# Designing a minibinder against a putative transcriptional regulator from Eubacteriales

Target, a putative transcriptional regulator protein from Eubacteriales: MEQLEERLSEKWKILNKRYEEYARAAGLTTMSLTVLEIIYENQDKCTQKLICEQSHFTKQSVNMIIKSFWEQGYVELVEVKTDRRNKQVKLSKSGRQYADKIIGCLWQADSDVIEKLTVQQREALIVYADLYEECILNATASVTDILHKKTTGGGGVDK

Starting minibinder: MTKKEKAEDKARRIATGFLLIGDRMLKVAKKDGASQDQLNVMRFNFERIGKRMAKQLAKVYLAE

This is the structural model for those sequences.
């Protein structure tokens, strides 16, 4: 159990370093790569508020990144009638070409991983998810029983 | 359920297993001193991988 979690933790630390390297290779930070991907995925409905909601970055950080993309000509800012502070963020023509390459290559890596998985490897993830659901349901029943014992004073109900 | 709905459900359950692993790794990173910005980037990446995994696997299962 602990050996498996330690191995997974090591693998995820390496993967996060790979994302940092990818962002740097694209001339971005991991935060600006994240913002670019949100804009790319939400091209019809992307606002500053949506970016903050999906990234969980501060409004200040998001605004600085959007300003940088705007200065590079990658995004256009359009006021939203109901909230002028929550501007729509649109990719420009050059911004779309830029994002197609950067986000496209990143998404292709995701597809490549799926193509390399065997049927057995894919099914193992289902087993893992199903066991988590089952064990959380069991834990819920257990904690409910524990709290009922404390709430009722634990008296004659144990029987 | 339709064949499409079954394929999407299976793909989503696989992605859920991945996301559950991701949640545990975020807890480890927090204990290791990752900043809130680093945790938020990691969370976004886990969620993106899971979403794309679900989309791609649904296509694979539907074609089967």
């Amino acid at each position: 159990m602990e050996q498996l979690e330690e191995r997974l933790s090591e693998k995820w630390k390496i993967l996060n370093k790979r994302y940092e390297e990818y962002a740097r290779a694209a001339g971005l930070t991991t935060m600006s790569l994240t913002v670019l991907e949100i804009i790319y995925e939400n091209q019809d409905k992307c606002t500053q508020k949506l970016i903050c909601e999906q990234s969980h970055f501060t409004k200040q950080s998001v605004n600085m990144i959007i300003k940088s993309f705007w200065e590079q000509g990658y995004v256009e800012l359009v006021e939203v009638k109901t909230d002028r502070r929550n501007k729509q963020v649109k990719l420009s023509k050059s911004g779309r070409q830029y994002a197609d390459k950067i986000i496209g290559c990143l998404w292709q890596a995701d597809s490549d991983v799926i193509e390399k998985l065997t049927v057995q490897q894919r099914e193992a993830l289902i087993v893992y998810a199903d066991l988590y659901e089952e064990c959380i349901l069991n834990a819920t029943a257990s904690v409910t029983d524990i709290l009922h014992k404390k709430t009722t004073g634990g008296g004659g109900v144990d029987k | 359920m339709t064949k499409k709905e079954k394929a999407e459900d299976k793909a989503r359950r696989i992605a859920t297993g991945f996301l559950l692993i991701g949640d545990r790794m975020l807890k480890v990173a927090k204990k290791d001193g990752a900043s809130q910005d680093q945790l938020n980037v990691m969370r976004f990446n886990f969620e993106r991988i899971g979403k794309r995994m679900a989309k791609q696997l649904a296509k694979v299962y539907l074609a089967e």

Nothing here was measured: all structures and effects on binding are model predictions.

## 1. Ile14Thr and Asn45Glu

Introduced together, Ile14Thr and Asn45Glu greatly improved predicted affinity. The starting binder had no reliable docking position. Now Thr14, on its first helix, lay against target Arg122 and Leu125, and Glu45, on its second, against Tyr19. Either swap could have been responsible. Both were kept, making this variant the incumbent, the design to beat.

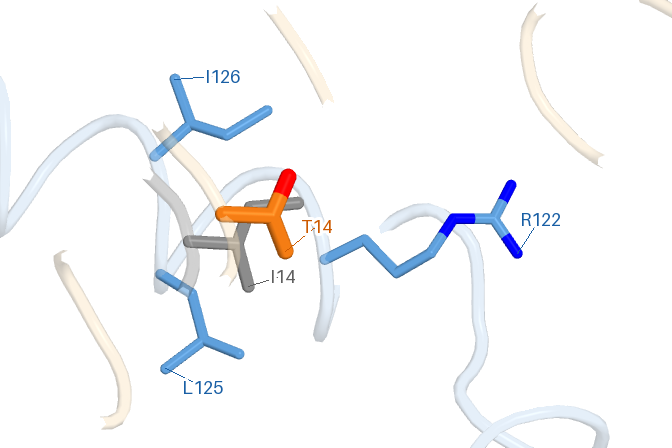
Ile14Thr beside Arg122, Leu125 and Ile126, with the old side chain gray, the new one orange and target residues blue. Each close-up shows one of several predicted models, with close polar atoms joined by dashes; the text goes by what most predictions agree on, which may be fewer bonds.

## 2. Ala29Arg and Val41Gln

What the Ala29Arg and Val41Gln variant did to modelled binding was reduce it sharply. Arg29, on the first helix, still touched target Trp12, but the binder's Ala34 lost that ring. On the second helix, Val41 had fitted against target Thr30, Met31 and Phe57, whereas Gln41 kept only Thr30. Both swaps put longer, polar side chains on greasy surfaces, so either might have hurt.

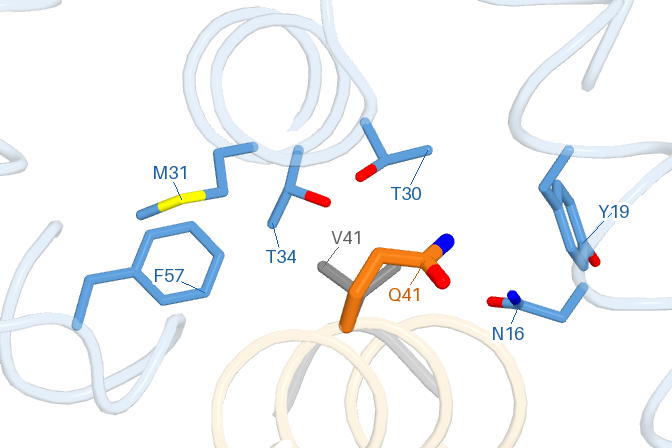
Val41Gln with target residues including Thr30, Met31 and Phe57.

## 3. Gln56Val

Gln56Val came out level with the incumbent in the prediction. Gln56, on the second helix, had hydrogen-bonded to the side chain and backbone of target Ser111. Valine gave up those bonds but still rested on Ser111 and Ile114, and added Glu115. Packing apparently could substitute for polar contacts here. Gln56 stayed.

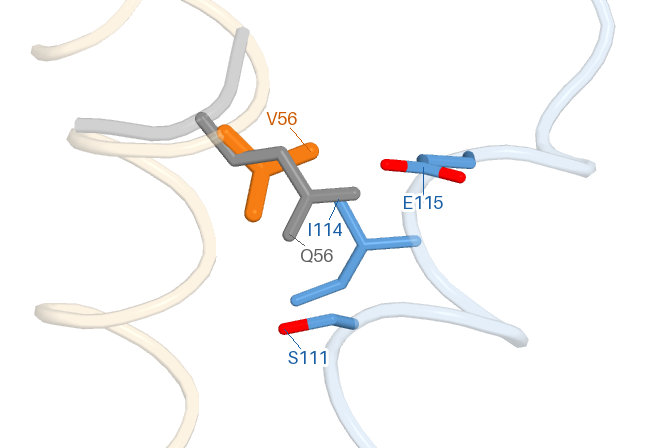
Gln56Val beside target Ser111, Ile114 and Glu115.

## 4. Gln56Asn

For Gln56Asn, the computed verdict was impaired binding. One methylene shorter, asparagine kept a hydrogen bond to target Ser111 and contact with Ile114, but lost the backbone bond and the packing against Ser111. It seemed to offer neither glutamine's reach nor valine's compensating nonpolar surface.

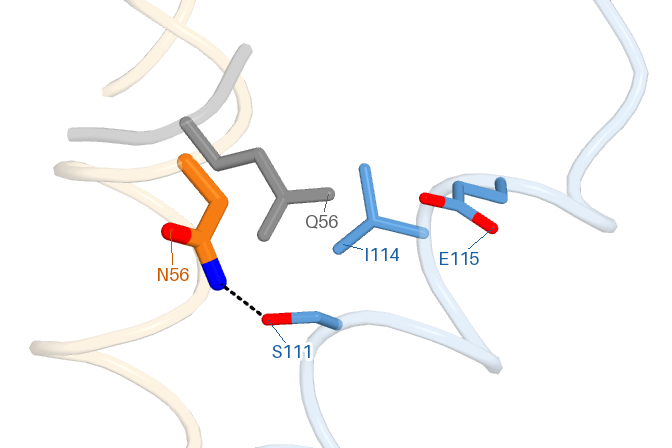
Gln56Asn beside target Ser111, Ile114 and Glu115.

## 5. Leu57Ile

When the binder carried Leu57Ile, its predicted affinity held steady. Both isomers sat on the second helix against target Ile114 and Arg122, suggesting that this site was indifferent to where the side chain branched. Leu57 was retained.

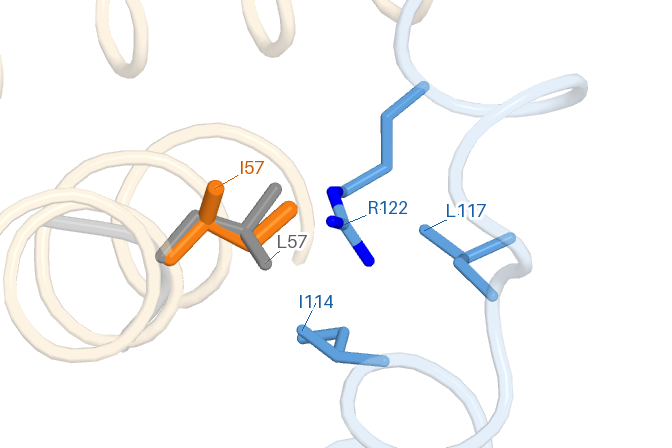
Leu57Ile with target Ile114, Leu117 and Arg122.

## 6. Val28Ile and Glu45Asn

Val28Ile and Glu45Asn together improved predicted affinity. Val28, late in the first helix, had touched target Leu8 and Ser9. Isoleucine's extra carbon extended that contact to Glu5, and the binder's Asp32 picked up target Lys13. Position 45, back to its original asparagine, still lay on Tyr19, so glutamate was evidently unnecessary for docking. The swaps' shares of the gain could not be separated, and both entered the incumbent.

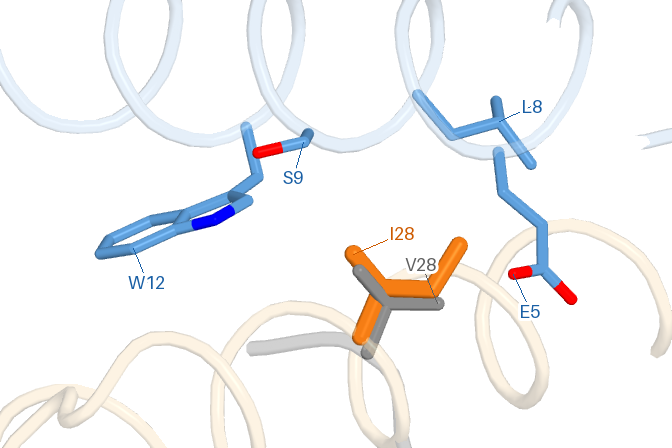
Val28Ile with target Glu5, Leu8, Ser9 and Trp12.

## 7. Lys10Glu and Ile28Val

The Lys10Glu and Ile28Val variant drastically reduced modelled binding, leaving no dependable pose. Lys10, on the first helix, had leaned on target Ile126, which is flanked by the acidic Glu123 and Asp130. Since an earlier incumbent had docked with Val28, repulsion from the new glutamate was the likelier cause, though it was not tested alone.

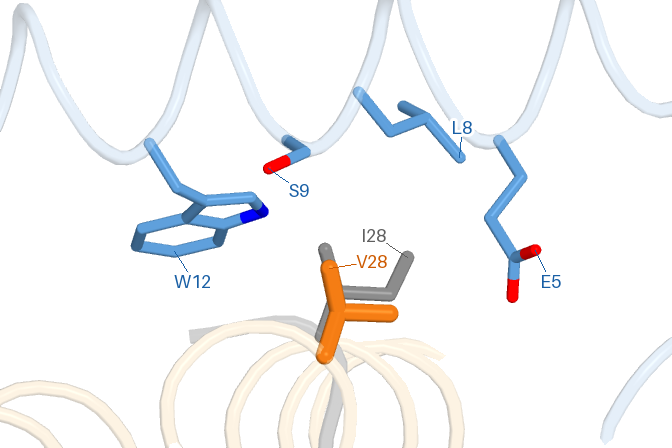
Ile28Val with target Glu5, Leu8, Ser9 and Trp12.

## 8. Ala29Gln and Asn45Ser

Ala29Gln with Asn45Ser came out far behind the incumbent in predicted binding. Gln29 traded alanine's contact with target Trp12 for a hydrogen bond to Ser9, while Ser45 only grazed Tyr19. The binder's Ile28 also lost Leu8 and Ser9, and its Asp32 lost a hydrogen bond to Trp12. One new polar bond probably could not repay so much loosened packing.

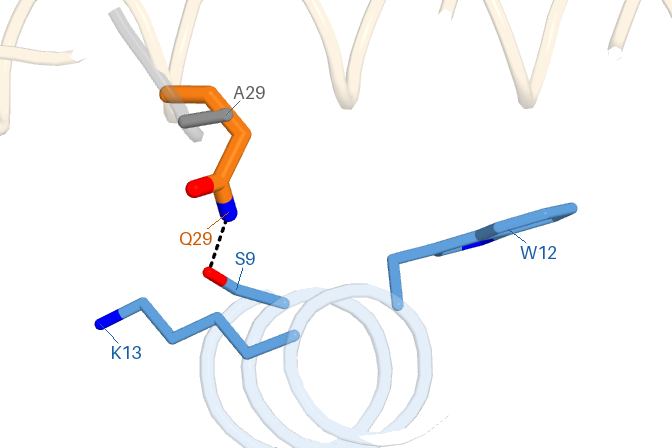
Ala29Gln beside target Ser9, Trp12 and Lys13.

## 9. Ala34Phe and Tyr61Trp

For Ala34Phe with Tyr61Trp, the computed verdict was severe impairment. In the loop between the helices, Phe34 met target Lys13 where alanine had met Trp12. Late in the second helix, Trp61 kept tyrosine's contact with Arg122 and added Ile126 and a hydrogen bond to Glu123. However, the binder's Thr14, Thr16 and Leu20 each lost a partner, as though the added bulk had displaced the first helix.

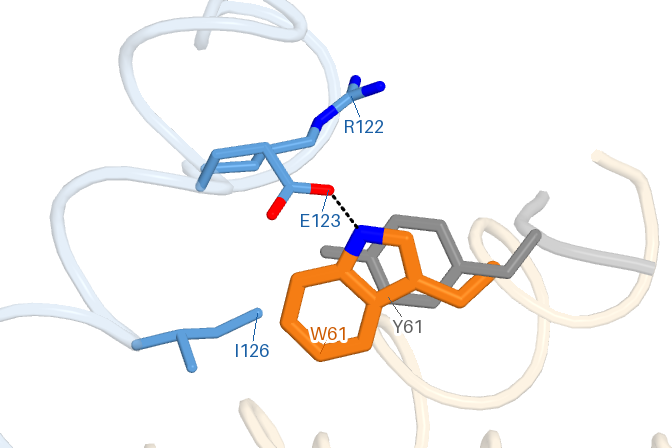
Tyr61Trp with target Arg122, Glu123 and Ile126.

## 10. Leu20Tyr

With Leu20Tyr, the binder's expected affinity stayed about the same. Leu20, midway along the first helix, had rested on target Tyr128 and Tyr132. Tyrosine kept both, added Ala129 and Glu133, and hydrogen-bonded to the latter. The extra contacts did not explain the flat result, and Leu20 remained.

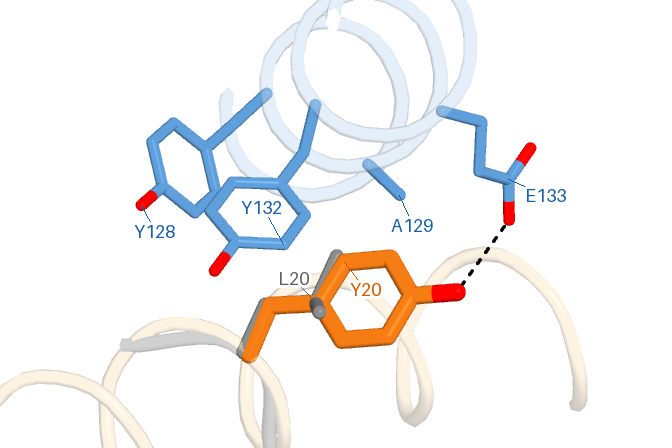
Leu20Tyr with target Tyr128, Ala129, Tyr132 and Glu133.

## 11. Thr14Trp and Leu20Trp

Introduced together, Thr14Trp and Leu20Trp badly compromised predicted affinity. Trp14 kept target Leu125 and reached Ile126, but exchanged packing on Arg122 for a hydrogen bond to its backbone. Trp20 kept Tyr132 and gained Glu133 while losing Tyr128. The binder's Thr16, Ile28 and Ala29 shed contacts too, suggesting that one or both indoles kept the first helix from seating properly.

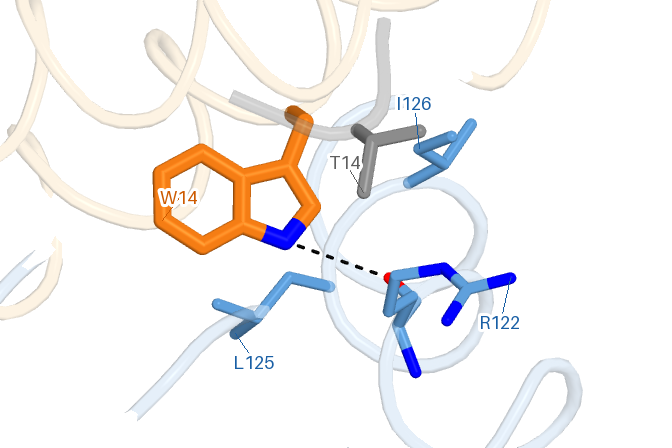
Thr14Trp beside target Arg122, Leu125 and Ile126.

## 12. Ala34Gly and Glu64Pro

The effect of Ala34Gly and Glu64Pro on modelled binding was a steep reduction. Glycine removed the methyl group that had touched target Trp12, and proline removed the C-terminal residue's salt bridge to Arg122. Neither replacement held a lasting contact. Both losses lay outside the helices, and either could have mattered.

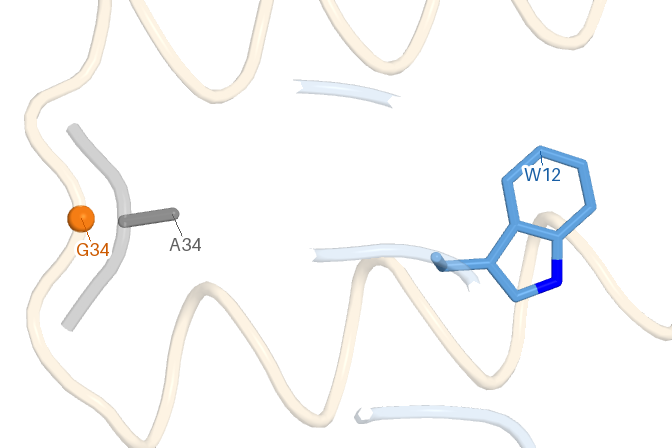
Ala34Gly beside target Trp12.

## 13. Met53Phe and Gln56His

Met53Phe with Gln56His fell behind the incumbent in the prediction. On the second helix, Phe53 widened methionine's contact with target Ile114 to include Val113 and Leu117. His56 touched Ile114 and Glu115 but abandoned Ser111. Valine had shown that the Ser111 hydrogen bonds were dispensable, so lost packing on that serine, as with asparagine, or crowding by two rings seemed more plausible.

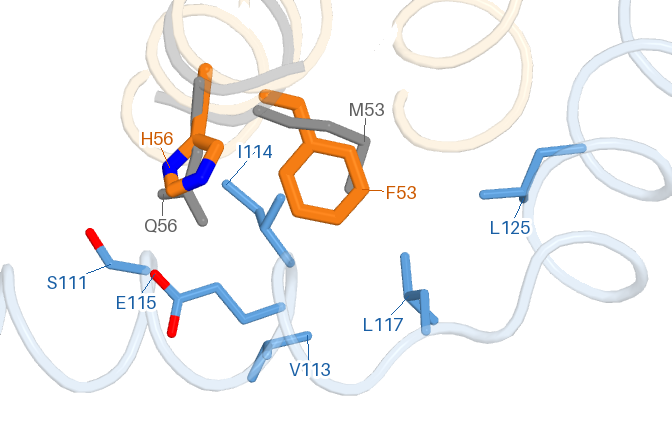
Gln56His and Met53Phe with target residues including Ser111, Val113, Ile114, Glu115 and Leu117.

## 14. Ile28Lys

For Ile28Lys, the computed verdict was heavy impairment. Lysine formed a salt bridge with target Glu6 and kept Ser9, but left Glu5 and Leu8. One turn along, the binder's Asp32 lost both Trp12 and Lys13. A branched hydrophobe probably braced this end of the helix in a way that a flexible, charged chain could not.

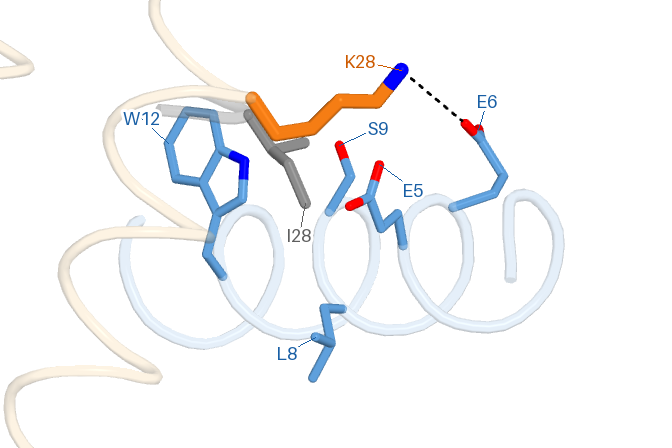
Ile28Lys with target Glu5, Glu6, Leu8, Ser9 and Trp12.

## 15. Phe44Tyr

When the binder carried Phe44Tyr, its predicted affinity fell. This ring on the second helix still lay against target Thr34, Glu37 and Ile38, and the new hydroxyl brought a hydrogen bond to Glu37. Across the binder, however, Ile28 lost target Leu8 and Ser9, and Ala29 lost Trp12. Accommodating the hydroxyl may have shifted the whole binder.

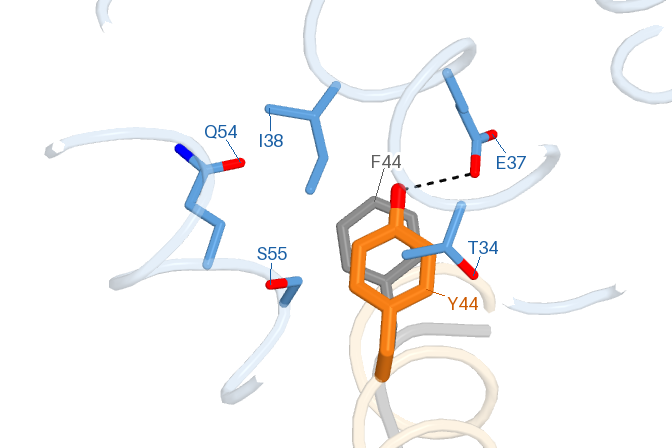
Phe44Tyr with target residues including Thr34, Glu37 and Ile38.

## 16. Arg13Thr and Ala29Thr

Arg13Thr and Ala29Thr together greatly compromised predicted affinity. Arg13, on the first helix, had formed salt bridges with target Asp130 and Glu133; threonine kept only the contact with Ile126. Thr29 lost Trp12, and the binder's Ile28 and Asp32 loosened much as they had with Gln29. Lost charge pairing and crowding at position 29 were both credible causes.

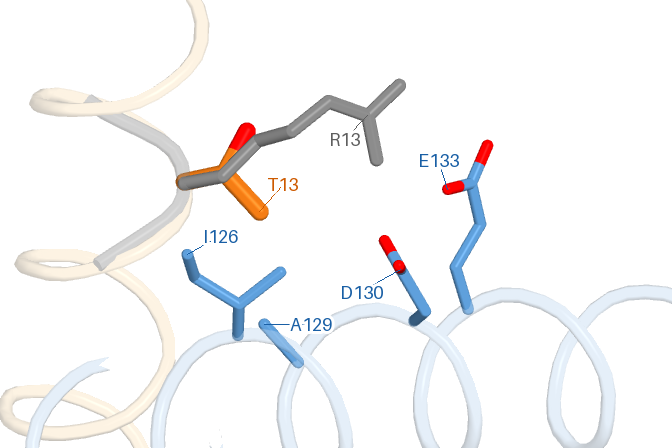
Arg13Thr with target Ile126, Ala129, Asp130 and Glu133.

## 17. Ile28Val and Arg48Lys

The Ile28Val and Arg48Lys variant did essentially nothing to modelled binding. Val28 this time reached all three of isoleucine's partners. On the second helix, Lys48 preserved arginine's salt bridges to target Glu37 and Asp110, though it lost Leu106 and a hydrogen bond to Tyr19. Neither swap was kept, but valine's tolerance strengthened the case against Glu10 in variant 7.

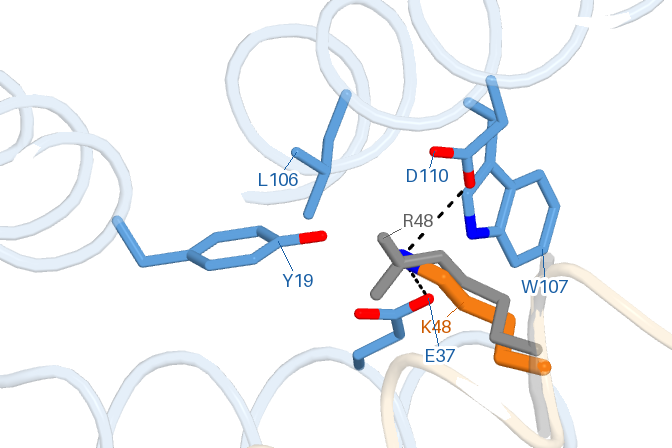
Arg48Lys with target residues including Tyr19, Glu37, Leu106 and Asp110.

## 18. Arg24Leu

Arg24Leu came out ahead of the incumbent in predicted binding. This first-helix position gave up a salt bridge to target Glu5 and settled against Leu8. Meanwhile, the binder's Arg52 lost its salt bridge to Asp110 and gained packing on Ser111 and Ile114. Covering a leucine was probably worth more than an ion pair competing with water. The variant became the incumbent.

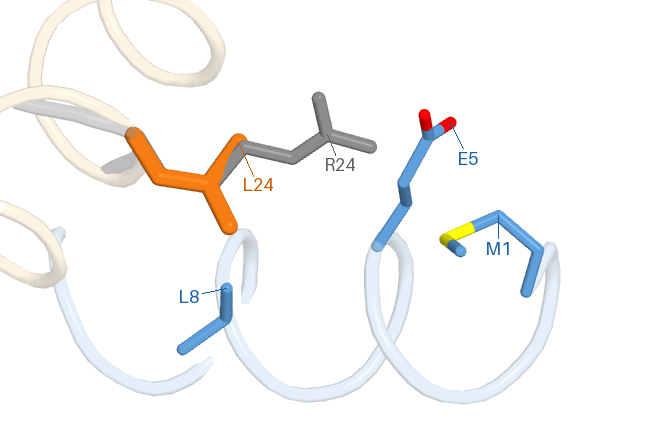
Arg24Leu with target Met1, Glu5 and Leu8.

## 19. Arg48Gln and Arg52Ala

For Arg48Gln with Arg52Ala, the computed verdict was no real change. Gln48 replaced salt bridges to target Glu37 and Asp110 with hydrogen bonds to Glu37 and Glu41. Arg52 had spanned Trp107, Asp110, Ser111 and Ile114, whereas alanine merely brushed Ile114. A new salt bridge from binder Lys51 to target Glu41 may have compensated, but the contacts did not fully explain the tolerance. Both arginines stayed.

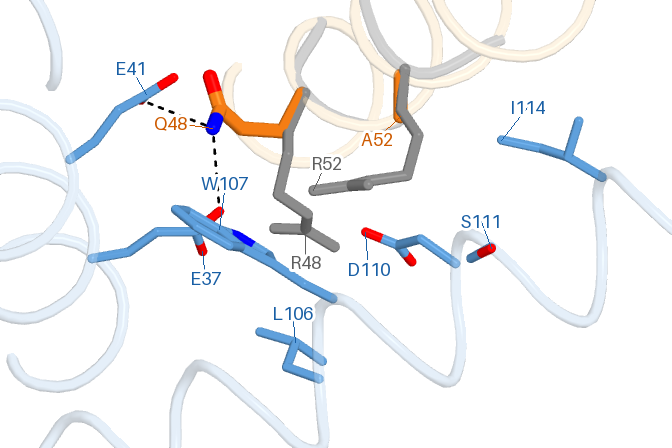
Arg48Gln and Arg52Ala with target residues including Glu37, Glu41, Trp107, Asp110, Ser111 and Ile114.

## The final design

The best design was variant 18, carrying Ile14Thr, Arg24Leu and Val28Ile, with position 45 back at asparagine. It had a confidently modelled interface and was predicted to bind far better than the start.

Final sequence: MTKKEKAEDKARRTATGFLLIGDLMLKIAKKDGASQDQLNVMRFNFERIGKRMAKQLAKVYLAE

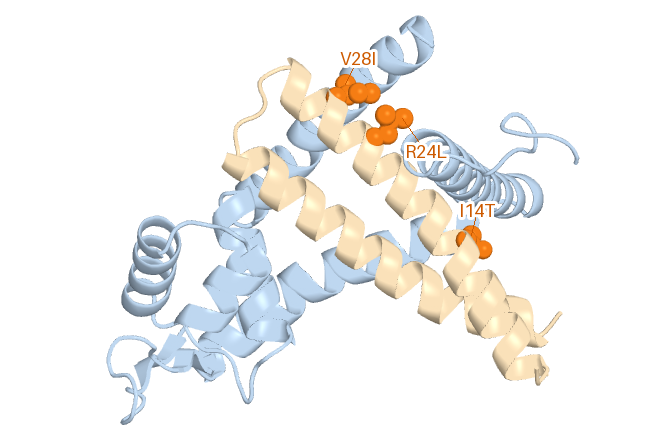
The final complex, with the target pale blue, the binder pale orange and side chains that differ from the start as orange spheres.

## What this target wants

The predictions favored compact hydrophobes against the target's N-terminal helix: binder Leu24 on Leu8, isoleucine or valine at 28 beside it, and alanines at 29 and 34 on Trp12. Lysine at 28 was poor, as was every variant altering either alanine, although those all carried a second swap.

Against the target's stretch from Arg122 to Glu133, the favored designs had positive charges at binder positions 10 and 13, a small threonine at 14, leucine or tyrosine at 20, and Tyr61 and Glu64 on Arg122. Along the binder's second helix, they kept Val41 on target Met31 and Phe57, phenylalanine at 44 on Ile38, and asparagine or glutamate at 45 on Tyr19. Around target Ile114, they had Met53, glutamine or valine at 56, and leucine or isoleucine at 57. The arginines at 48 and 52 were replaceable despite their many contacts.

The predictions argued for avoiding tyrosine at 44 and asparagine at 56, and, less conclusively, an acid at 10 or tryptophans at 14, 20 and 61. A new hydrogen bond or salt bridge was generally a poor trade when it cost packing around target Leu8 and Trp12.